User: An arginine on a helix of the CRISPR-associated endonuclease Cas2, from Gammaproteobacteria, faces acidic side chains on an antibody Fv. What would improve this interface?

Target: MDKPLWLISYDVSHPKRLRRIYQYCSQNGWPLQKSVFVFALNKAEKAQACQELIDLLDSDEDKLLCIPFNPTAGSFHLMPPTDLVIAHDDPRLARFVQ

Starting Fv: VH: EVQLQESGAELMKPGASVKISCKATGYTSSAYVMEWIKQRPGHSLEWIGEILTALGSIYYNEKVKGKVTFTADASSNTAYMQLSSLTSEDSAVYYCARDNYIDEYWGQGTTLTVSS VL: DIELTQSPATLSVTPGDSVSLSCRASQSVKKFLHWYQQKSHESPRLLIKYANRLMSGIPSRFSGSGSGTDFTLSINSVETEDFGVYFCQQDNEYPDTFGGGTKLDIK

Predicted starting complex, target first:
Amino acid sequence: MDKPLWLISYDVSHPKRLRRIYQYCSQNGWPLQKSVFVFALNKAEKAQACQELIDLLDSDEDKLLCIPFNPTAGSFHLMPPTDLVIAHDDPRLARFVQ
Amino acid sequence: EVQLQESGAELMKPGASVKISCKATGYTSSAYVMEWIKQRPGHSLEWIGEILTALGSIYYNEKVKGKVTFTADASSNTAYMQLSSLTSEDSAVYYCARDNYIDEYWGQGTTLTVSS
Amino acid sequence: DIELTQSPATLSVTPGDSVSLSCRASQSVKKFLHWYQQKSHESPRLLIKYANRLMSGIPSRFSGSGSGTDFTLSINSVETEDFGVYFCQQDNEYPDTFGGGTKLDIK
């Protein structure tokens, strides 16, 4: 079954928290670029992932963004650090749409 | 089934340098941290530091600053720890460990003996 | 550096006894406290991650509890294969630190 895709981005300056959130996101999602990941999560999985991410962060110092990931025509990704490029019809994106 | 294989035991003289290797085989994730841990006989475990090449991050315990250097070769899935200016205090078992948030794997340990 | 104080230093028990091993941190490590078992001449084995998460393949007689500064490893009905040294470790802050260990001896 296809799960909804989510873009998760964080801004964490503390080295230990940064290492830990990077490991969590890399284990459970796909890196798009530094501090930006794509996750495939149903409703229950998203609730659990959000709680784990909140537990890894400091509410006073850190930032987290979680929004639906649904690239359309006109989306682009300049100078991608990975082979994943955001384009509506890019075949490399296909593993996130499925 | 990640496996970590360390280089073999070393007998070294004071003042020398040694390079201990830790090769990972099996499933690999780019999100792992390679950690190095020292254990002197009859003592607890001591964290030496860690390397995460995906972020370009290296952290050393301040107690080993200037003695230890971490490197890694991604093409061979091998991490290295170099110890310089060896003394008898460096005689210990050295472990590598790989942490990917969910699981943790340990090498078998490398025994280093420094004697004059 | 965060100091971890383990007690008791040594604990002698008969198989079938239930035991608790203590680890106290000098400052909060939140849930980032882990428990290891090390048998003679072996690498440490991770038992409990994040205070209370039992690792795959570890017998259910092991459990962990606590948060912040006070943590406990519990072994219900100790078996002969459980003897060895138990370490706690924190990785909430750099540098990671280990406790001094608790030696579990079987009477």

Expert: That is Arg19, salt-bridged to H:Glu35, H:Glu50 and H:Asp99. H: and L: mark the heavy and light chains, each numbered sequentially, and unprefixed residues are the target's. All structures and binding effects here come from computation, not measurement. Each mutant is built on and compared with the reference, the best design so far.

User: What happens to binding in H:V33E+H:N100L+L:Y94V+L:D96E?

Expert: It likely goes down. In the reference, H:Val33 packs against Arg19 and Gln23, L:Tyr94 covers Pro15 and Lys16, and L:Asp96 pairs with Lys16. The mutant cannot be placed reliably, so the cause is unclear.

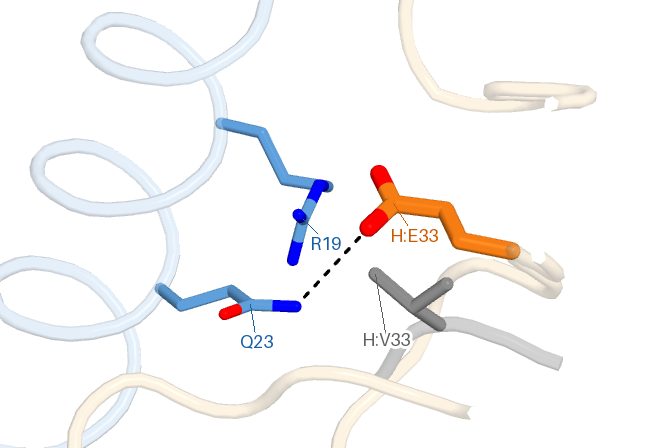
H:V33E beside Arg19 and Gln23, with the old side chain gray, the new one orange and target residues blue. In every panel, a dashed line is a polar contact in that particular model; the text follows the consensus of the predictions, so the two can differ.

User: What happens to affinity with H:Y101F+L:D96E?

Expert: Predicted affinity falls. H:Tyr101, which lies against Gln23, Tyr24 and Leu56, loses its hydroxyl, and the acid facing Lys16 lengthens. Either could matter, and the new pose is uncertain.

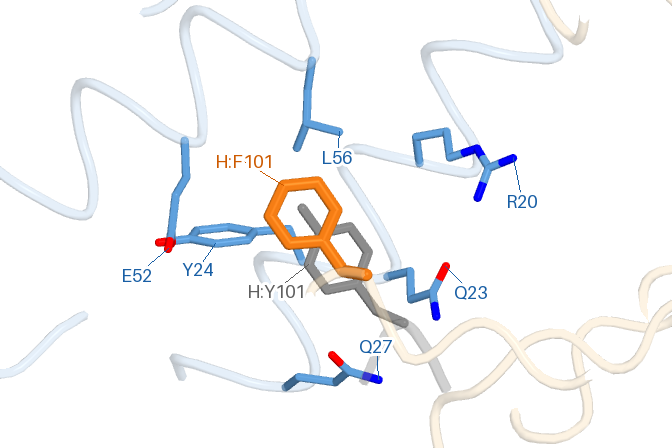
H:Y101F among Gln23, Tyr24 and Leu56.

User: How does H:Y101I affect the favourability of binding?

Expert: It is computed to drop. No dependable pose emerges, but a branched aliphatic side chain probably cannot replace this CDR-H3 ring's broad packing.

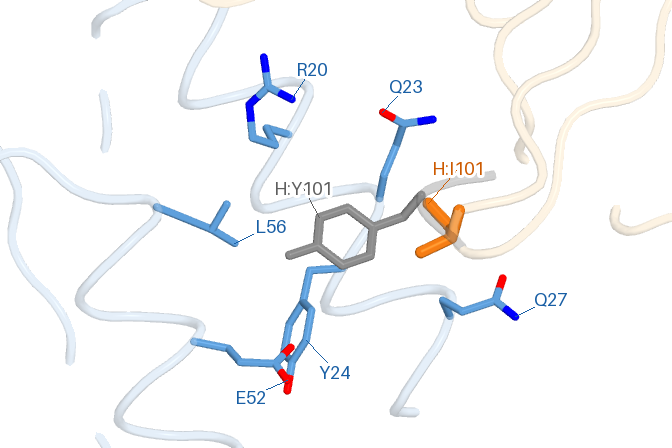
H:Y101I laid onto the reference pose, near Gln23, Tyr24 and Leu56.

User: What does H:I102Y do to binding?

Expert: Predicted binding rises sharply, and this becomes the reference. The CDR-H3 tyrosine keeps isoleucine's packing on Gln27 and adds a hydrogen bond to Asn28, while H:Asn100 gains a backbone hydrogen bond with Gln27. A longer, polar-tipped side chain seems to suit these amides.

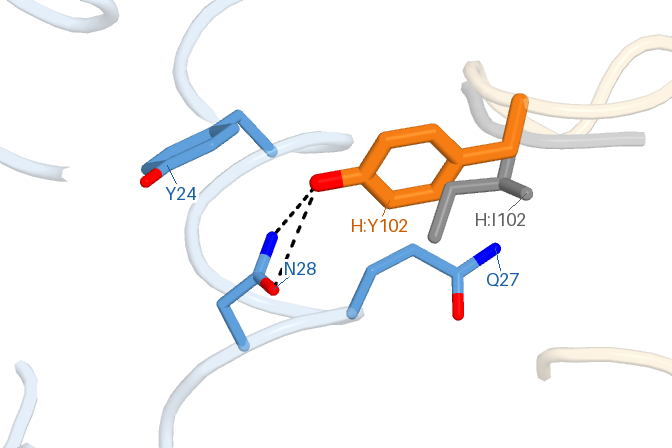
H:I102Y with Tyr24, Gln27 and Asn28.

User: And affinity with H:Y32S+H:V33A?

Expert: It is predicted to rise, so both CDR-H1 edits are kept. H:Ser32 only grazes Gln23, as tyrosine does, and H:Ala33 gives up valine's packing on Arg19. H:Tyr101 gains contacts with Gln27 and Glu52, and H:Tyr102 settles against Asn28, although L:Asp91 loses a salt bridge to Arg19. Smaller side chains may let CDR-H3 seat better.

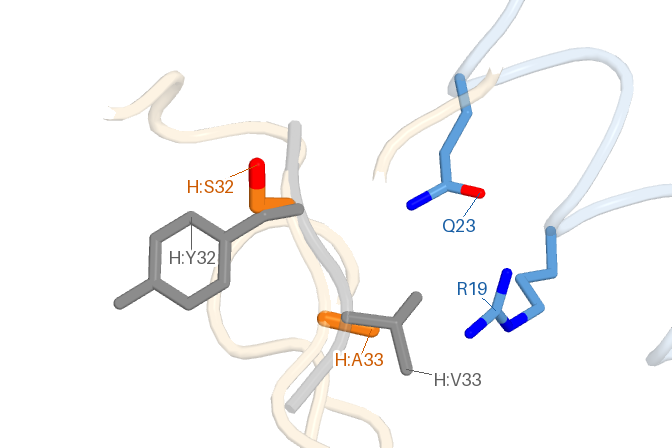
H:Y32S+H:V33A near Arg19 and Gln23.

User: How is favourability affected by H:D99K+L:K31I+L:N92Y+L:E93D?

Expert: It goes up in the model, making this the reference. H:Lys99 keeps the backbone hydrogen bond with Gln23 but forfeits the Arg19 salt bridge, and L:Ile31 drops lysine's bridges to Glu52 and Asp55. In return, L:Tyr92 makes a backbone hydrogen bond with Arg20, H:Glu50 pairs with Lys16, and H:Asp103 bonds to Gln27. L:Asp93 retains the bond to His14. The gains apparently outweigh the losses, but no single edit can be credited.

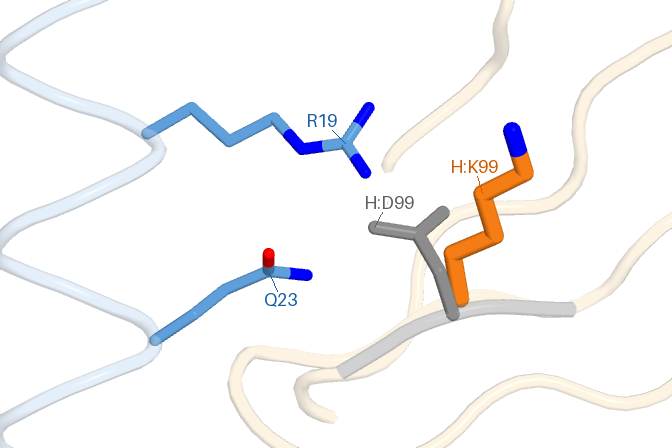
H:D99K beside Arg19 and Gln23.

User: What happens to binding in H:A31Y+H:A33Q+H:K99N+L:Y94Q?

Expert: It likely goes down a long way. H:Ala31 nestles against Tyr22 and shares a backbone hydrogen bond with Gln23, whereas tyrosine finds no lasting contact. H:Asn99 bonds to Arg19, but H:Glu35 loses its bridge there. L:Gln94 still covers Pro15 and Lys16. Extra bulk in CDR-H1 may be the problem.

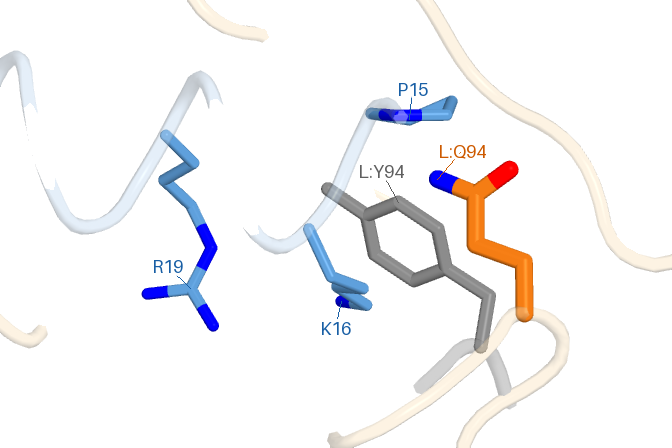
L:Y94Q with Pro15, Lys16 and Arg19.

User: How does affinity respond to L:D93T+L:D96W?

Expert: Predicted affinity falls steeply. In CDR-L3, L:Thr93 bonds to Lys16 instead of His14, and L:Trp96 merely brushes Arg19 and Arg20. Lys16 loses its salt bridges to L:Asp96 and H:Glu50, which suggests that this basic patch needs acidic partners.

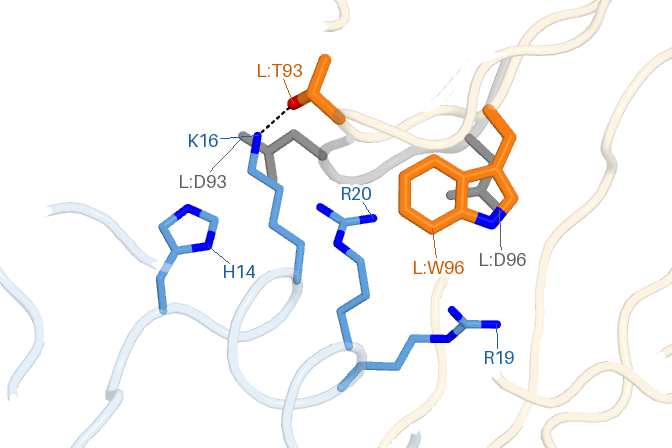
L:D93T+L:D96W near His14, Lys16, Arg19 and Arg20.

User: Does H:S32D+L:R53V alter favourability?

Expert: It is computed to be about the same, and the reference stays. Serine and aspartate both just graze Gln23, and L:Val53 gives up only a faint contact with Glu52, consistent with peripheral positions.

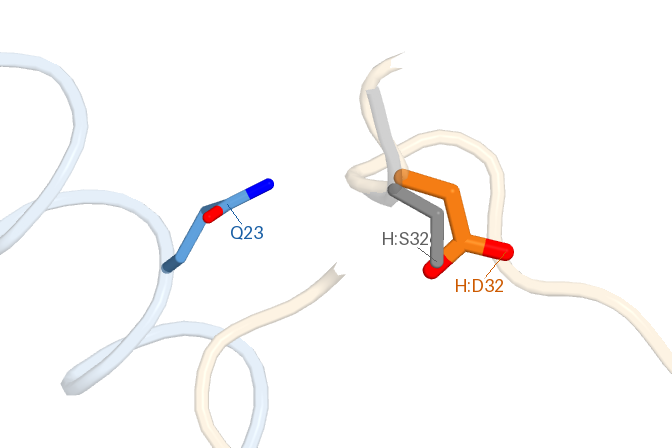
H:S32D beside Gln23.

User: What about binding in H:A33V+H:Y102T+L:N52S+L:Y92H?

Expert: It is expected to weaken. H:Thr102 bonds to Gln27 but misses Asn28, plausibly because it is too short. H:Val33 packs on Arg19 again, L:His92 keeps the backbone bond with Arg20, and L:Ser52 makes no stable contact. The blame cannot be apportioned.

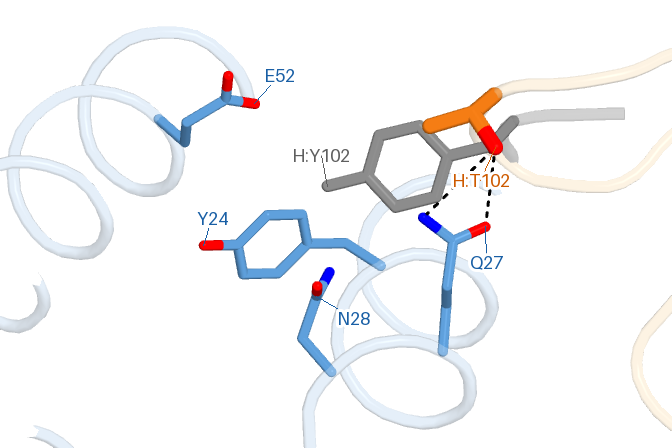
H:Y102T near Tyr24, Gln27 and Asn28.

User: What happens to affinity when H:Y102L+L:F32G is introduced?

Expert: Modelled affinity falls. Leucine holds Gln27 but loses Asn28, and glycine removes the CDR-L1 ring lying against Arg20 and Leu56. Either lost aromatic could explain it.

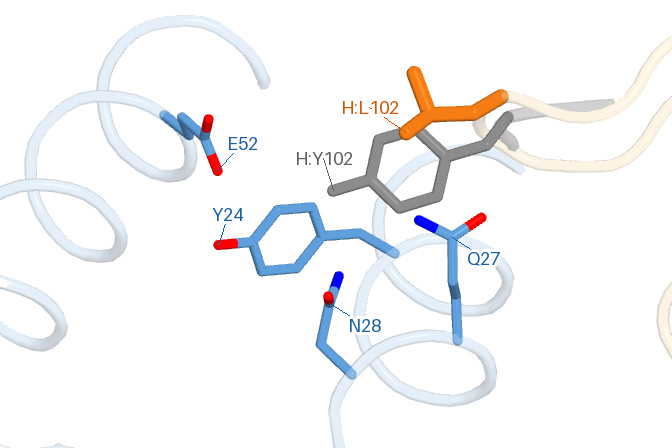
H:Y102L with Tyr24, Gln27 and Asn28.

User: How does H:Y59W+L:Y92P affect favourability?

Expert: The prediction hardly moves, so neither edit is kept. Tryptophan rests on Pro15 as tyrosine does, and proline preserves the backbone bond with Arg20, which seems to need no particular side chain. H:Glu50 loses its bridge to Lys16, while L:Asp93 gains packing on His14.

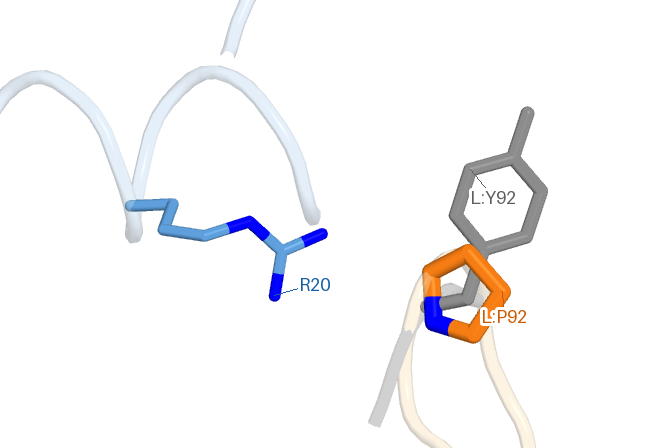
L:Y92P beside Arg20.

User: What happens to binding in H:L55V+H:Y101L?

Expert: It is predicted to drop greatly. H:Val55 still meets Tyr22. H:Leu101 keeps Tyr24 and Leu56 and picks up Arg20, but leaves Gln23 and Gln27, and its loop neighbours also lose Gln27 contacts. The tyrosine may position the whole loop.

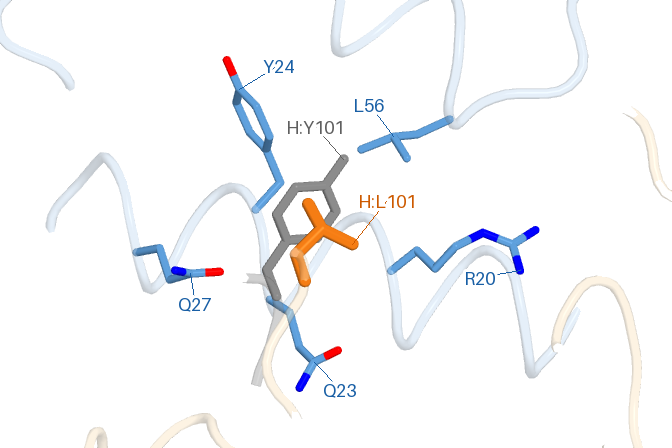
H:Y101L among Arg20, Gln23, Tyr24, Gln27 and Leu56.

User: And affinity with H:Y101R+L:R53H+L:D93E+L:Y94I?

Expert: Computed affinity falls heavily. The rings of H:Tyr101 and L:Tyr94 both disappear, and a new arginine near Arg20 might be repelled. Without a trustworthy pose, that remains conjecture.

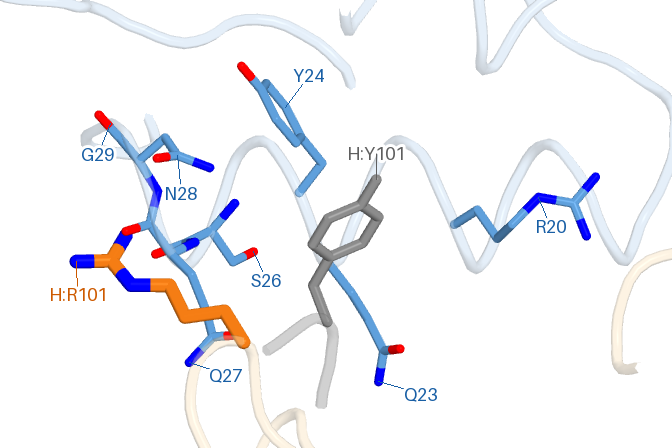
H:Y101R laid onto the reference pose, near Arg20, Gln23, Tyr24 and Gln27.

User: Is favourability affected by H:Y59V?

Expert: It is essentially unchanged in the model, and the reference stands. Valine loses tyrosine's packing on Pro15, so this CDR-H2 contact appears dispensable.

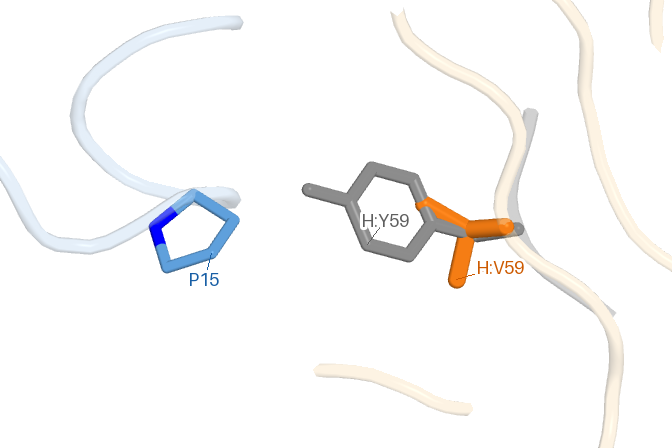
H:Y59V beside Pro15.

User: How does binding fare in H:E50M+H:N100V+H:Y101T+H:D103G?

Expert: It likely goes down sharply. Methionine cannot form H:Glu50's salt bridges with Lys16 and Arg19, and the other edits replace CDR-H3 residues that engage Gln27. The mutant's placement is too uncertain to show which loss dominates.

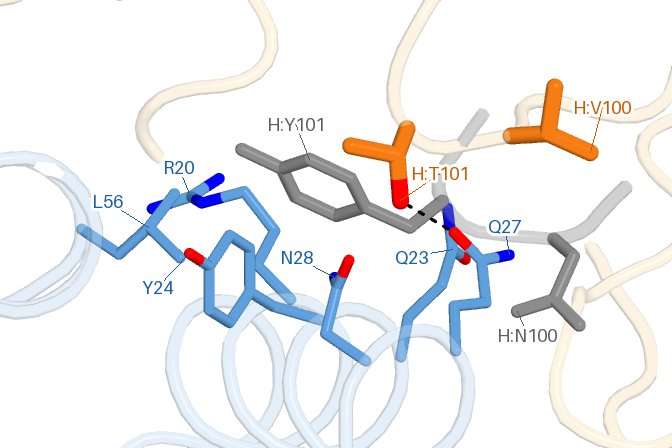
H:N100V+H:Y101T near Gln23, Tyr24, Gln27 and Leu56.

User: What happens to affinity with H:Y102F+L:D91E?

Expert: Predicted affinity falls. Phenylalanine packs against Tyr24 and Gln27 but, lacking the hydroxyl, loses Asn28. L:Glu91 gives up aspartate's packing on Lys16, and H:Glu50's bridge to Lys16 goes too, so the hydroxyl may be only part of the explanation.

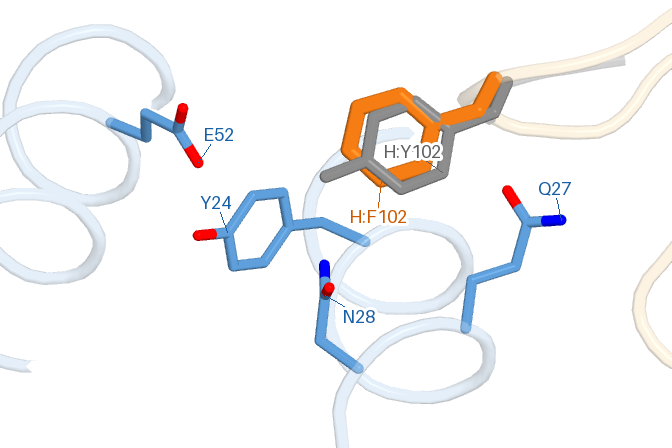
H:Y102F with Tyr24, Gln27 and Asn28.

User: Which design comes out best overall?

Expert: The one carrying H:Y32S+H:V33A+H:D99K+H:I102Y+L:K31I+L:N92Y+L:E93D. It is predicted to bind far better than the start, with a confidently modelled interface.

Final Fv: VH: EVQLQESGAELMKPGASVKISCKATGYTSSASAMEWIKQRPGHSLEWIGEILTALGSIYYNEKVKGKVTFTADASSNTAYMQLSSLTSEDSAVYYCARKNYYDEYWGQGTTLTVSS VL: DIELTQSPATLSVTPGDSVSLSCRASQSVKIFLHWYQQKSHESPRLLIKYANRLMSGIPSRFSGSGSGTDFTLSINSVETEDFGVYFCQQDYDYPDTFGGGTKLDIK

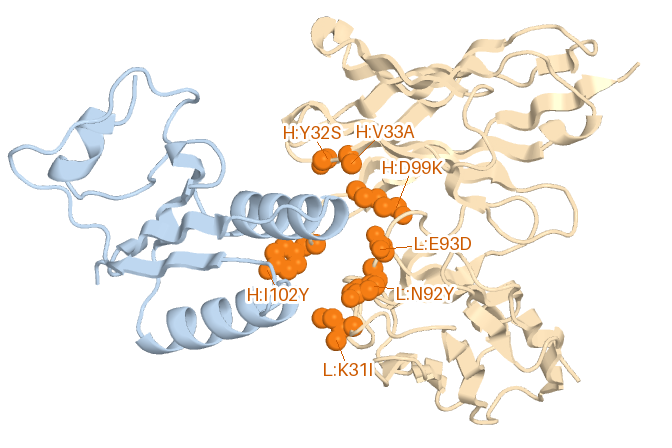
The final complex, with the target pale blue, the binder pale orange and side chains that differ from the start as orange spheres.

User: What does this target want from a binder?

Expert: The predictions favour adjacent tyrosines in CDR-H3: H:Tyr101 across Gln23, Tyr24 and Leu56, and H:Tyr102 reaching Gln27 and Asn28. Single edits support both.

On the less direct evidence of contacts and combined edits, they favour the acids H:Glu35, H:Glu50 and L:Asp96 around Lys16 and Arg19, small residues from H:Ala31 to H:Ala33, and the ring of L:Phe32 against Arg20 and Leu56. H:Tyr59, L:Arg53 and L:Tyr92 appear to tolerate change. The predictions weigh against replacing either CDR-H3 tyrosine, enlarging the CDR-H1 alanines, or stripping Lys16 of its acidic partners.